Researcher: The target is a bacterial MaoC family dehydratase: MTEPDTPLPTLTHTVRAAAMMPIADILRDPNPIHLDPAAVKAAGLGDRVINQGPANLAYVMNMLATAFPDHRLEQMESRFLANVRDGDTVEAGGMITAHEGDRITCDVWLNVADAGPAVKGRVTLVRR

The starting minibinder is: MRLSPEERRDFLEAALRAARKNPDALQARRIAIAALNMRARGRSPSGDPGQSVTLTVDEEDERL

Backbone model:
């Protein structure tokens, strides 16, 4: 039995601008802040391209799939707190907060190394 | 602007077809699911700071 306040194994990823082009295709979203540093600077958002929100959520989903191979994600409530940029190293993690029969509830996060949280959320997982 | 159940399914199927061509198909699939949920709630897919989203994943999306 997994007790509340149990930390999950983390997953780390280094974000690369080159990976953002295929993601823009999947999303059908050509927003230049994901592709062009000059557009980022013109928008007052710094000088490095900004990772797509769905990709940031996907890092958390990858961590959950590794931590809970016999469950599926049922619901994820998330808040975006900061931008993730080209070159950032991110760490997806979580903590179990409840275990009720077939369902596990976790707090989850995506942290940017040397910068702080980019995503915080809560998930419900249900046994397959 | 909310999507009907049919529009949600059609978007997800199209995005998953595109994602299967991606070398990291599992990550591409997860990105598509997250994007669908953000679009269905009228949110920008950019994930701007201050934005919140709730993803709901049903049995058709079971491979997380």
């Amino acid at each position: 039995m997994t007790e509340p306040d149990t930390p999950l194994p983390t997953l780390t990823h280094t974000v690369r601008a080159a990976a953002m082009m295929p993601i823009a295709d999947i999303l059908r979203d050509p927003n230049p802040i994901h592709l062009d540093p000059a557009a980022v600077k013109a928008a007052g958002l710094g000088d490095r391209v900004i990772n797509q929100g769905p990709a940031n959520l996907a890092y958390v989903m990858n961590m959950l799939a590794t931590a809970f191979p016999d469950h599926r994600l049922e619901q994820m409530e998330s808040r975006f707190l900061a931008n993730v940029r080209d070159g950032d190293t991110v760490e997806a993690g979580g903590m179990i907060t409840a275990h009720e029969g077939d369902r596990i509830t976790c707090d989850v996060w995506l942290n940017v190394a040397d910068a702080g949280p980019a995503v915080k959320g809560r998930v419900t997982l249900v046994r397959r | 602007m909310r999507l009907s159940p049919e529009e949600r399914r059609d978007f997800l199927e199209a995005a998953l077809r595109a994602a299967r061509k991606n070398p990291d198909a599992l990550q591409a699939r997860r990105i598509a699911i997250a994007a669908l949920n953000m679009r269905a709630r009228g949110r920008s897919p950019s994930g701007d700071p201050g934005q919140s989203v709730t993803l709901t994943v049903d049995e058709e999306d079971e491979r997380l």

Modeller: Every structure and outcome here is a prediction, with no experimental measurement behind it.

Researcher: What do Asn22→Tyr, in a binder loop, and Gln51→Phe, on its strand, do?

Modeller: Predicted affinity rises sharply, making this variant the current lead. Asn22 only grazes target Pro22 and Ile26, whereas tyrosine's ring lies against both and the residue hydrogen-bonds to target Asp25. Binder Lys21 also gains a salt bridge to Asp25. Position 51 meets target Phe80 as before, so tyrosine seems the likelier cause, though neither substitution is isolated.

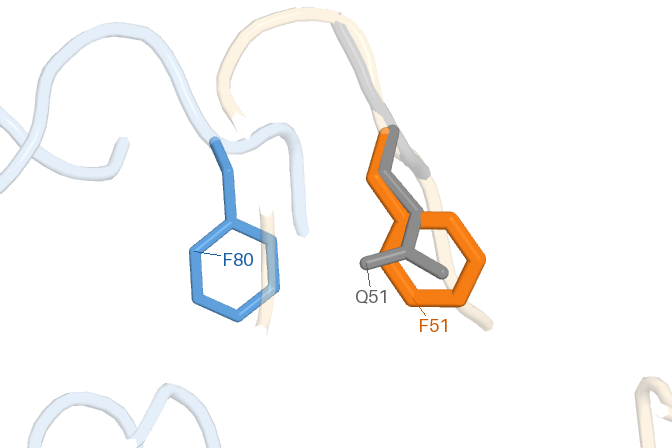
Gln51→Phe beside target Phe80, with the old side chain gray, the new one orange and the target blue. These views use one predicted model apiece and draw its polar contacts as dashes; some don't hold up in repeat predictions, and the text doesn't count them.

Researcher: And Phe11→Tyr in the first helix, with Gln27→Met in a loop?

Modeller: That variant ranks lower. Tyr11 hydrogen-bonds to the backbone of target Leu27, and Met27 leaves target Asn62 for Ala58 and Tyr59. Meanwhile binder Tyr22 loses its hold on target Asp25, which may outweigh those gains.

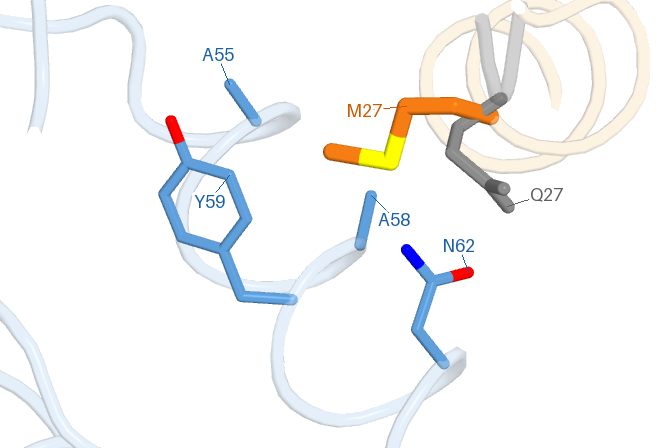
Gln27→Met among target Ala55, Ala58, Tyr59 and Asn62.

Researcher: What about the loop substitutions Pro45→Leu and Ser46→Ala, plus Leu55→Val on the strand?

Modeller: This ranks higher, and all three carry forward. Compared with the lead's proline, Leu45 adds hydrophobic contact with target Leu27 and a backbone hydrogen bond to Gly53. Ala46 and Val55 preserve their backbone bonds, though the shorter valine no longer reaches target Leu57. Leucine's extra packing may help, but the credit belongs to the set.

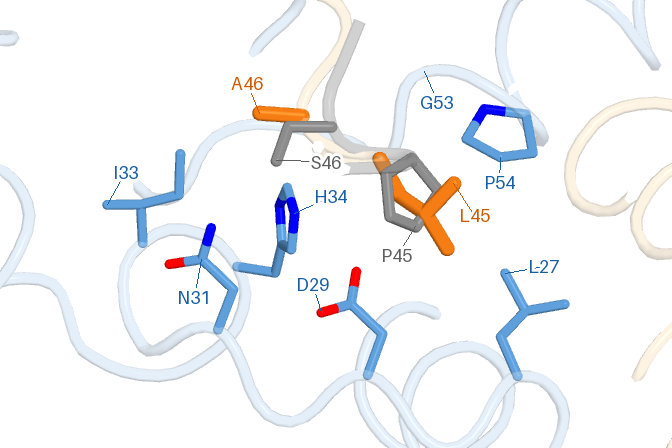
Pro45→Leu and Ser46→Ala near target Leu27, Asp29, His34, Gly53 and Pro54.

Researcher: How does Gln27→Met fare alone?

Modeller: Predicted affinity falls. Nonpolar methionine again trades target Asn62 for Ala58 and Tyr59, while binder Lys21 and Tyr22 both let go of target Asp25. The cost may therefore lie away from the substitution itself.

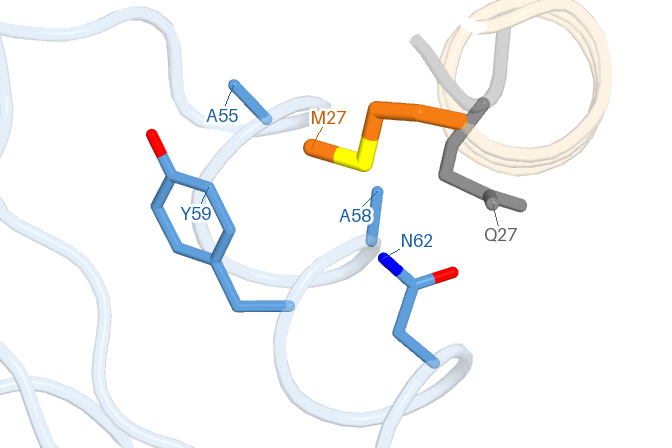
Gln27→Met beside target Ala58, Tyr59 and Asn62.

Researcher: What does Leu12→Ile do in the first helix?

Modeller: It ranks higher and joins the current lead. Neither side chain has lasting contact with the target, so the contacts don't explain the gain.

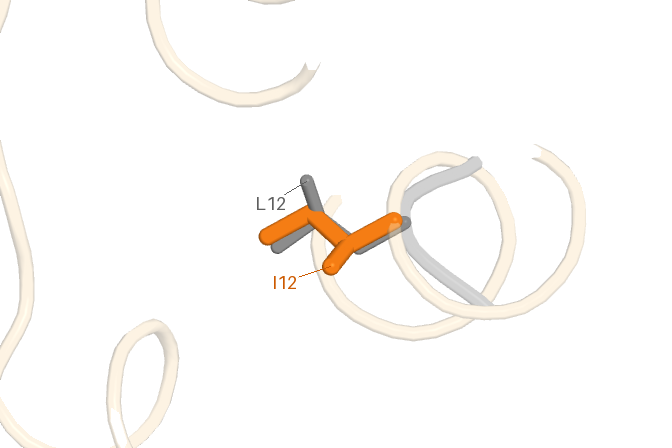
Leu12→Ile, with no target residue close enough to draw.

Researcher: And Tyr22→Leu with Pro49→Leu, both in loops?

Modeller: Predicted affinity falls steeply. Leu22 still meets target Pro22 and Ile26, but has no hydroxyl to offer Asp25. Leu49 adds contact with target Phe80, while binder Phe51 stops packing there and binder Ala46 loses its backbone bond to target Gly53. Either substitution could be responsible.

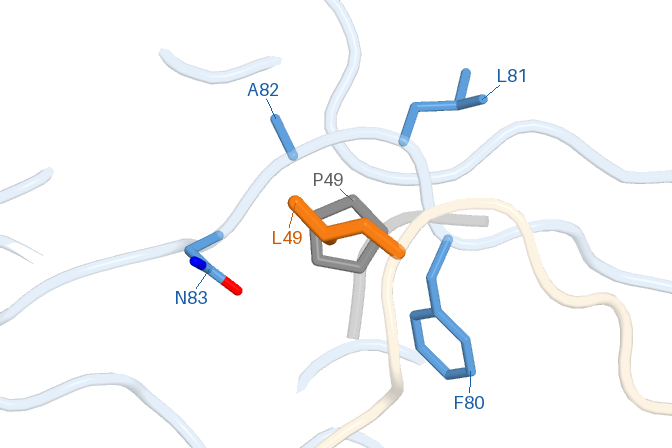
Pro49→Leu alongside target Phe80, Leu81, Ala82 and Asn83.

Researcher: What happens with Val57→Gln on the strand?

Modeller: The variant ranks lower. Backbone bonds to target Arg72 and Glu74 persist, but packing against Leu73 gives way to a hydrogen bond with its backbone. Valine, hydrophobic and well suited to strands, probably fits this spot better.

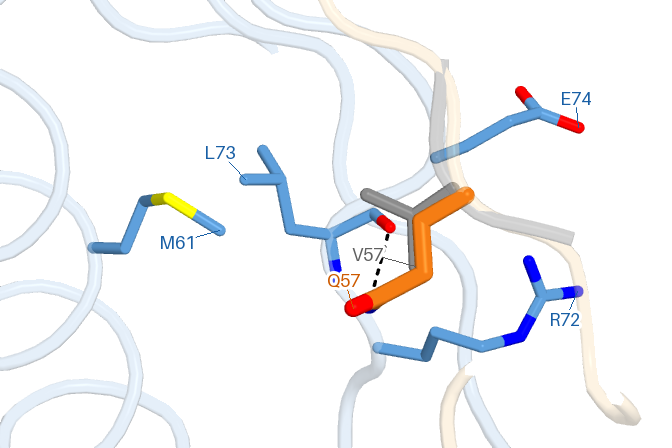
Val57→Gln near target Met61, Arg72, Leu73 and Glu74.

Researcher: How about Tyr22→Asn with Leu45→Thr?

Modeller: It ranks far lower. Asn22 merely brushes target Pro22, and the binder's links to target Asp25 disappear. Thr45 hydrogen-bonds to target Asp29 but gives up Leu27. Both smaller, polar residues sacrifice packing, which plausibly contributes.

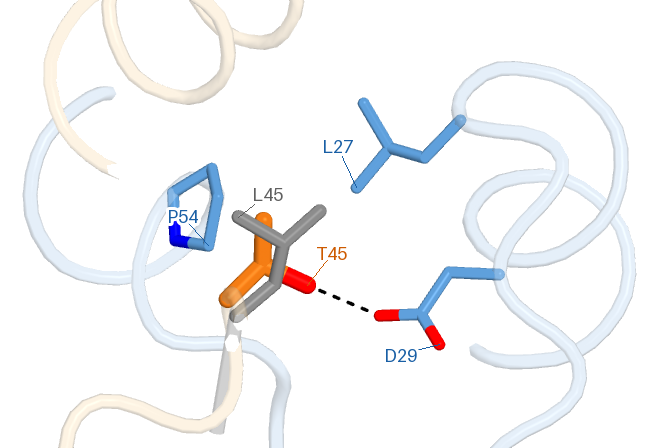
Leu45→Thr beside target Leu27, Asp29 and Pro54.

Researcher: And Phe51→Asp on the strand, with Asp58→Thr just beyond it?

Modeller: Predicted affinity rises, and both enter the current lead. Asp51 keeps the backbone bond to target Phe80 without the ring's packing, while position 58 only skims target Arg72 either way. The contacts offer no clear reason for the gain, but an aromatic at 51 appears dispensable.

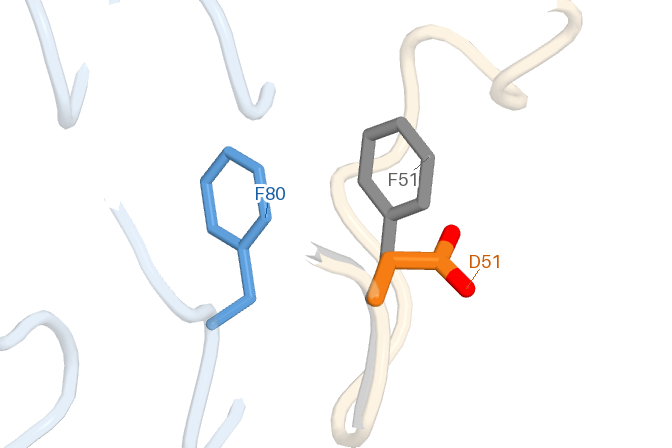
Phe51→Asp next to target Phe80.

Researcher: What about Arg2→Lys, near the binder's N-terminus?

Modeller: The ranking hardly moves, so arginine stays. Both residues are positively charged, and neither engages the target consistently.

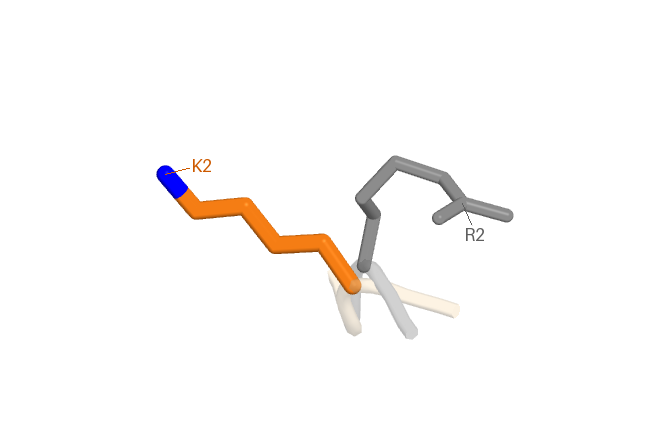
Arg2→Lys, with no target residue near enough to show.

Researcher: What comes of Leu3→Phe in the opening loop, with Phe11→Tyr and Ala14→Ser in the first helix?

Modeller: Predicted affinity is about level, and none is kept. Position 3 stays off the interface, and position 11 still just grazes target Leu27. Serine's hydroxyl adds a hydrogen bond to target Arg28, with no net benefit to the variant.

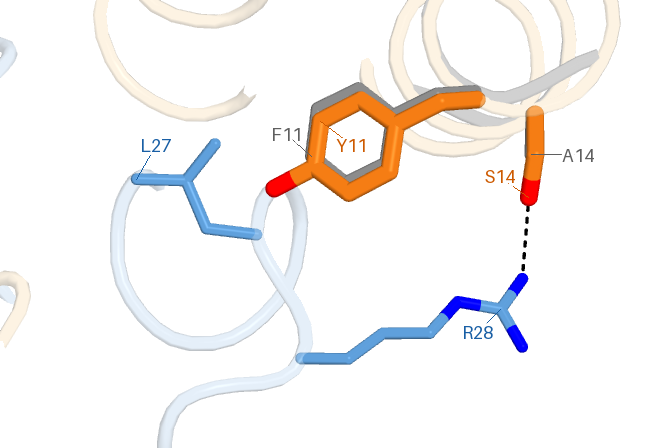
Phe11→Tyr and Ala14→Ser near target Leu27 and Arg28.

Researcher: What does Gln27→Met do on the current lead?

Modeller: Here it ranks about the same and is not adopted. Methionine reaches target Ala58 and Tyr59 while retaining Asn62, and the bonds to target Asp25 survive. That may be why the earlier penalty is absent.

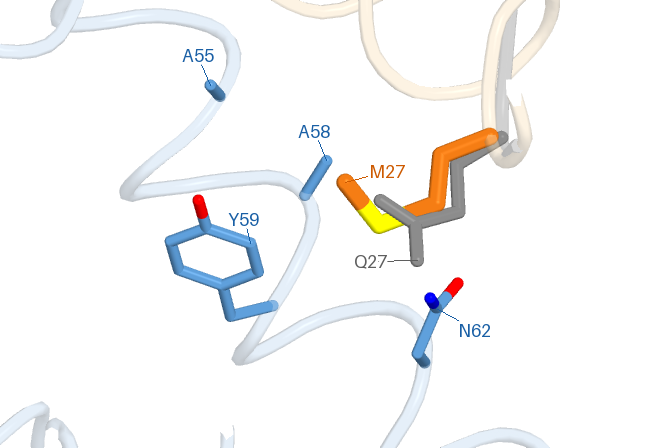
Gln27→Met with target Ala55, Ala58, Tyr59 and Asn62.

Researcher: And Gln27→Leu together with Ser52→Tyr on the strand?

Modeller: There is a large fall in predicted affinity. Tyr52 spreads over target Glu77, Ser78 and Arg79, where serine makes little contact, and Leu27 swaps target Asn62 for Ala58 and Tyr59. However, binder Ala18 leaves target Ile26, and target Asp25 loses both its salt bridge and its packing with binder Tyr22. Those losses may dominate.

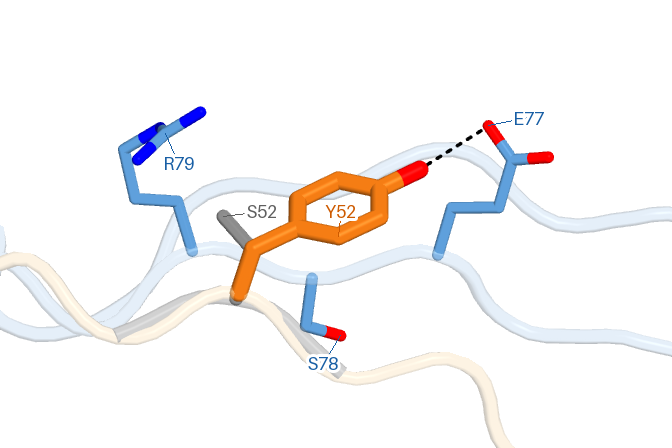
Ser52→Tyr alongside target Glu77, Ser78 and Arg79.

Researcher: How do the loop substitutions Leu3→Phe, Asp24→Met and Gln27→Met combine?

Modeller: They roughly tie with the current lead, which stands. Phe3 finds no lasting partner, Met24 picks up target Pro22, and Met27 shifts from target Asn62 to Ala58 and Tyr59. Binder Ala19 loses target Ile26, so the packing changes may cancel.

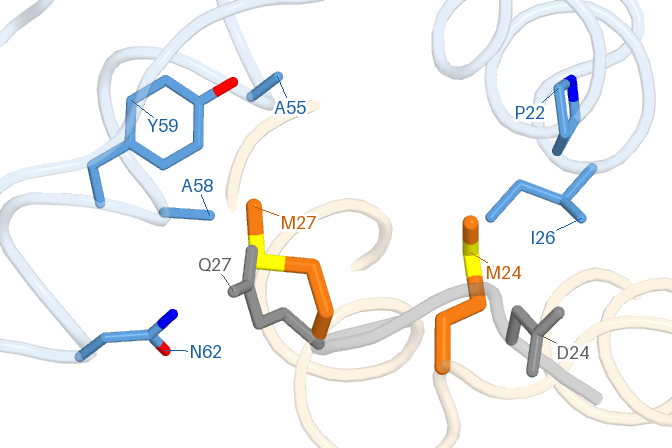
Gln27→Met and Asp24→Met near target Pro22, Ile26, Ala58, Tyr59 and Asn62.

Researcher: What about Gln27→Ile and Val57→Ala, with Glu62→Thr in the third helix?

Modeller: That variant ranks much lower. Ile27 exchanges target Asn62 for Ala58, Ala57 no longer packs against target Leu73, and Thr62 has only faint contact with target Arg72, where glutamate rests against it. Thinner packing around the strand's end is a possible cause, though the effects can't be separated.

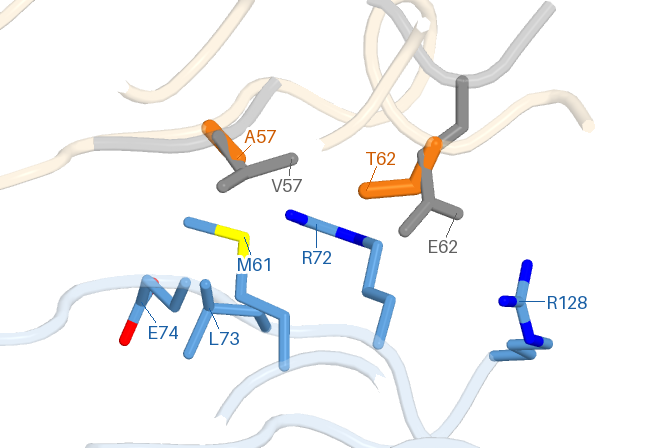
Val57→Ala and Glu62→Thr near target Arg72, Leu73, Glu74 and Arg128.

Researcher: And Arg43→Leu, in the loop after the second helix?

Modeller: Predicted affinity is essentially unchanged, so arginine remains. Neither residue settles against the target, and the charge seems to matter little here.

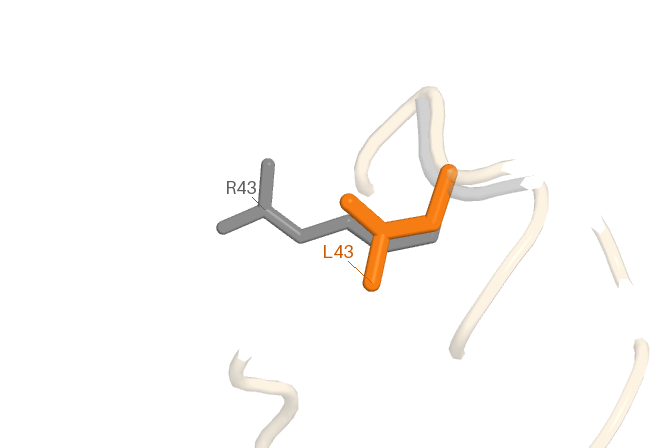
Arg43→Leu, with no target residue within drawing range.

Researcher: What do Ala18→Pro in the first helix, Ser52→Asp on the strand and Glu59→Trp in the third helix give?

Modeller: A far lower ranking. Asp52 gains a salt bridge to target Arg79, and Trp59 reaches target Arg128 as well as Arg72. But position 18 moves from target Ile26 to Asp25, which loses its bonds to binder Lys21 and Tyr22. Proline cannot donate a helical hydrogen bond and may distort this segment, though it isn't tested alone.

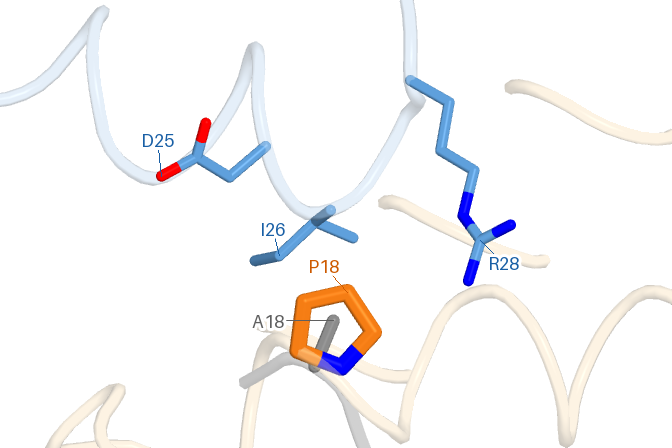
Ala18→Pro beside target Asp25, Ile26 and Arg28.

Researcher: Which design comes out best overall?

Modeller: The one carrying Leu12→Ile, Asn22→Tyr, Pro45→Leu, Ser46→Ala, Gln51→Asp, Leu55→Val and Asp58→Thr. It ranks far higher than the start, with a confidently predicted interface: MRLSPEERRDFIEAALRAARKYPDALQARRIAIAALNMRARGRSLAGDPGDSVTVTVTEEDERL

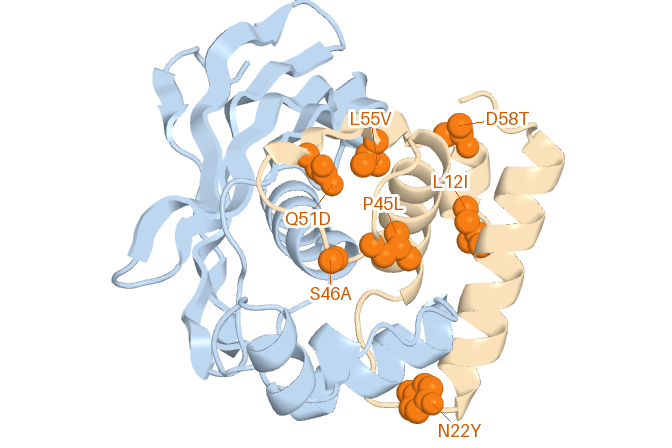
The final complex, with the target pale blue, the binder pale orange and side chains that differ from the start as orange spheres.

Researcher: So what does this target want from a binder?

Modeller: The predictions favor tyrosine at binder position 22, covering target Pro22 and Ile26 and joining binder Lys21 in holding target Asp25. Binder Ile31, Ala34, Ala35 and Met38, never varied here, cover the hydrophobic patch around target Leu27 and Pro54, with leucine at 45 apparently extending that cover. Binder Gln27 and Arg30 meet target Asn62, and no variant with a hydrophobic residue at 27 ranks higher.

The binder strand pairs through its backbone with the target from Arg72 to Phe80, accepting aspartate at 51 and valine at 55, and favoring hydrophobic valine at 57. Isoleucine at 12 is preferred for reasons the contacts don't reveal. The predictions argue against giving up packing on target Leu73, possibly against proline at 18, and above all against buying new contacts at the expense of target Asp25.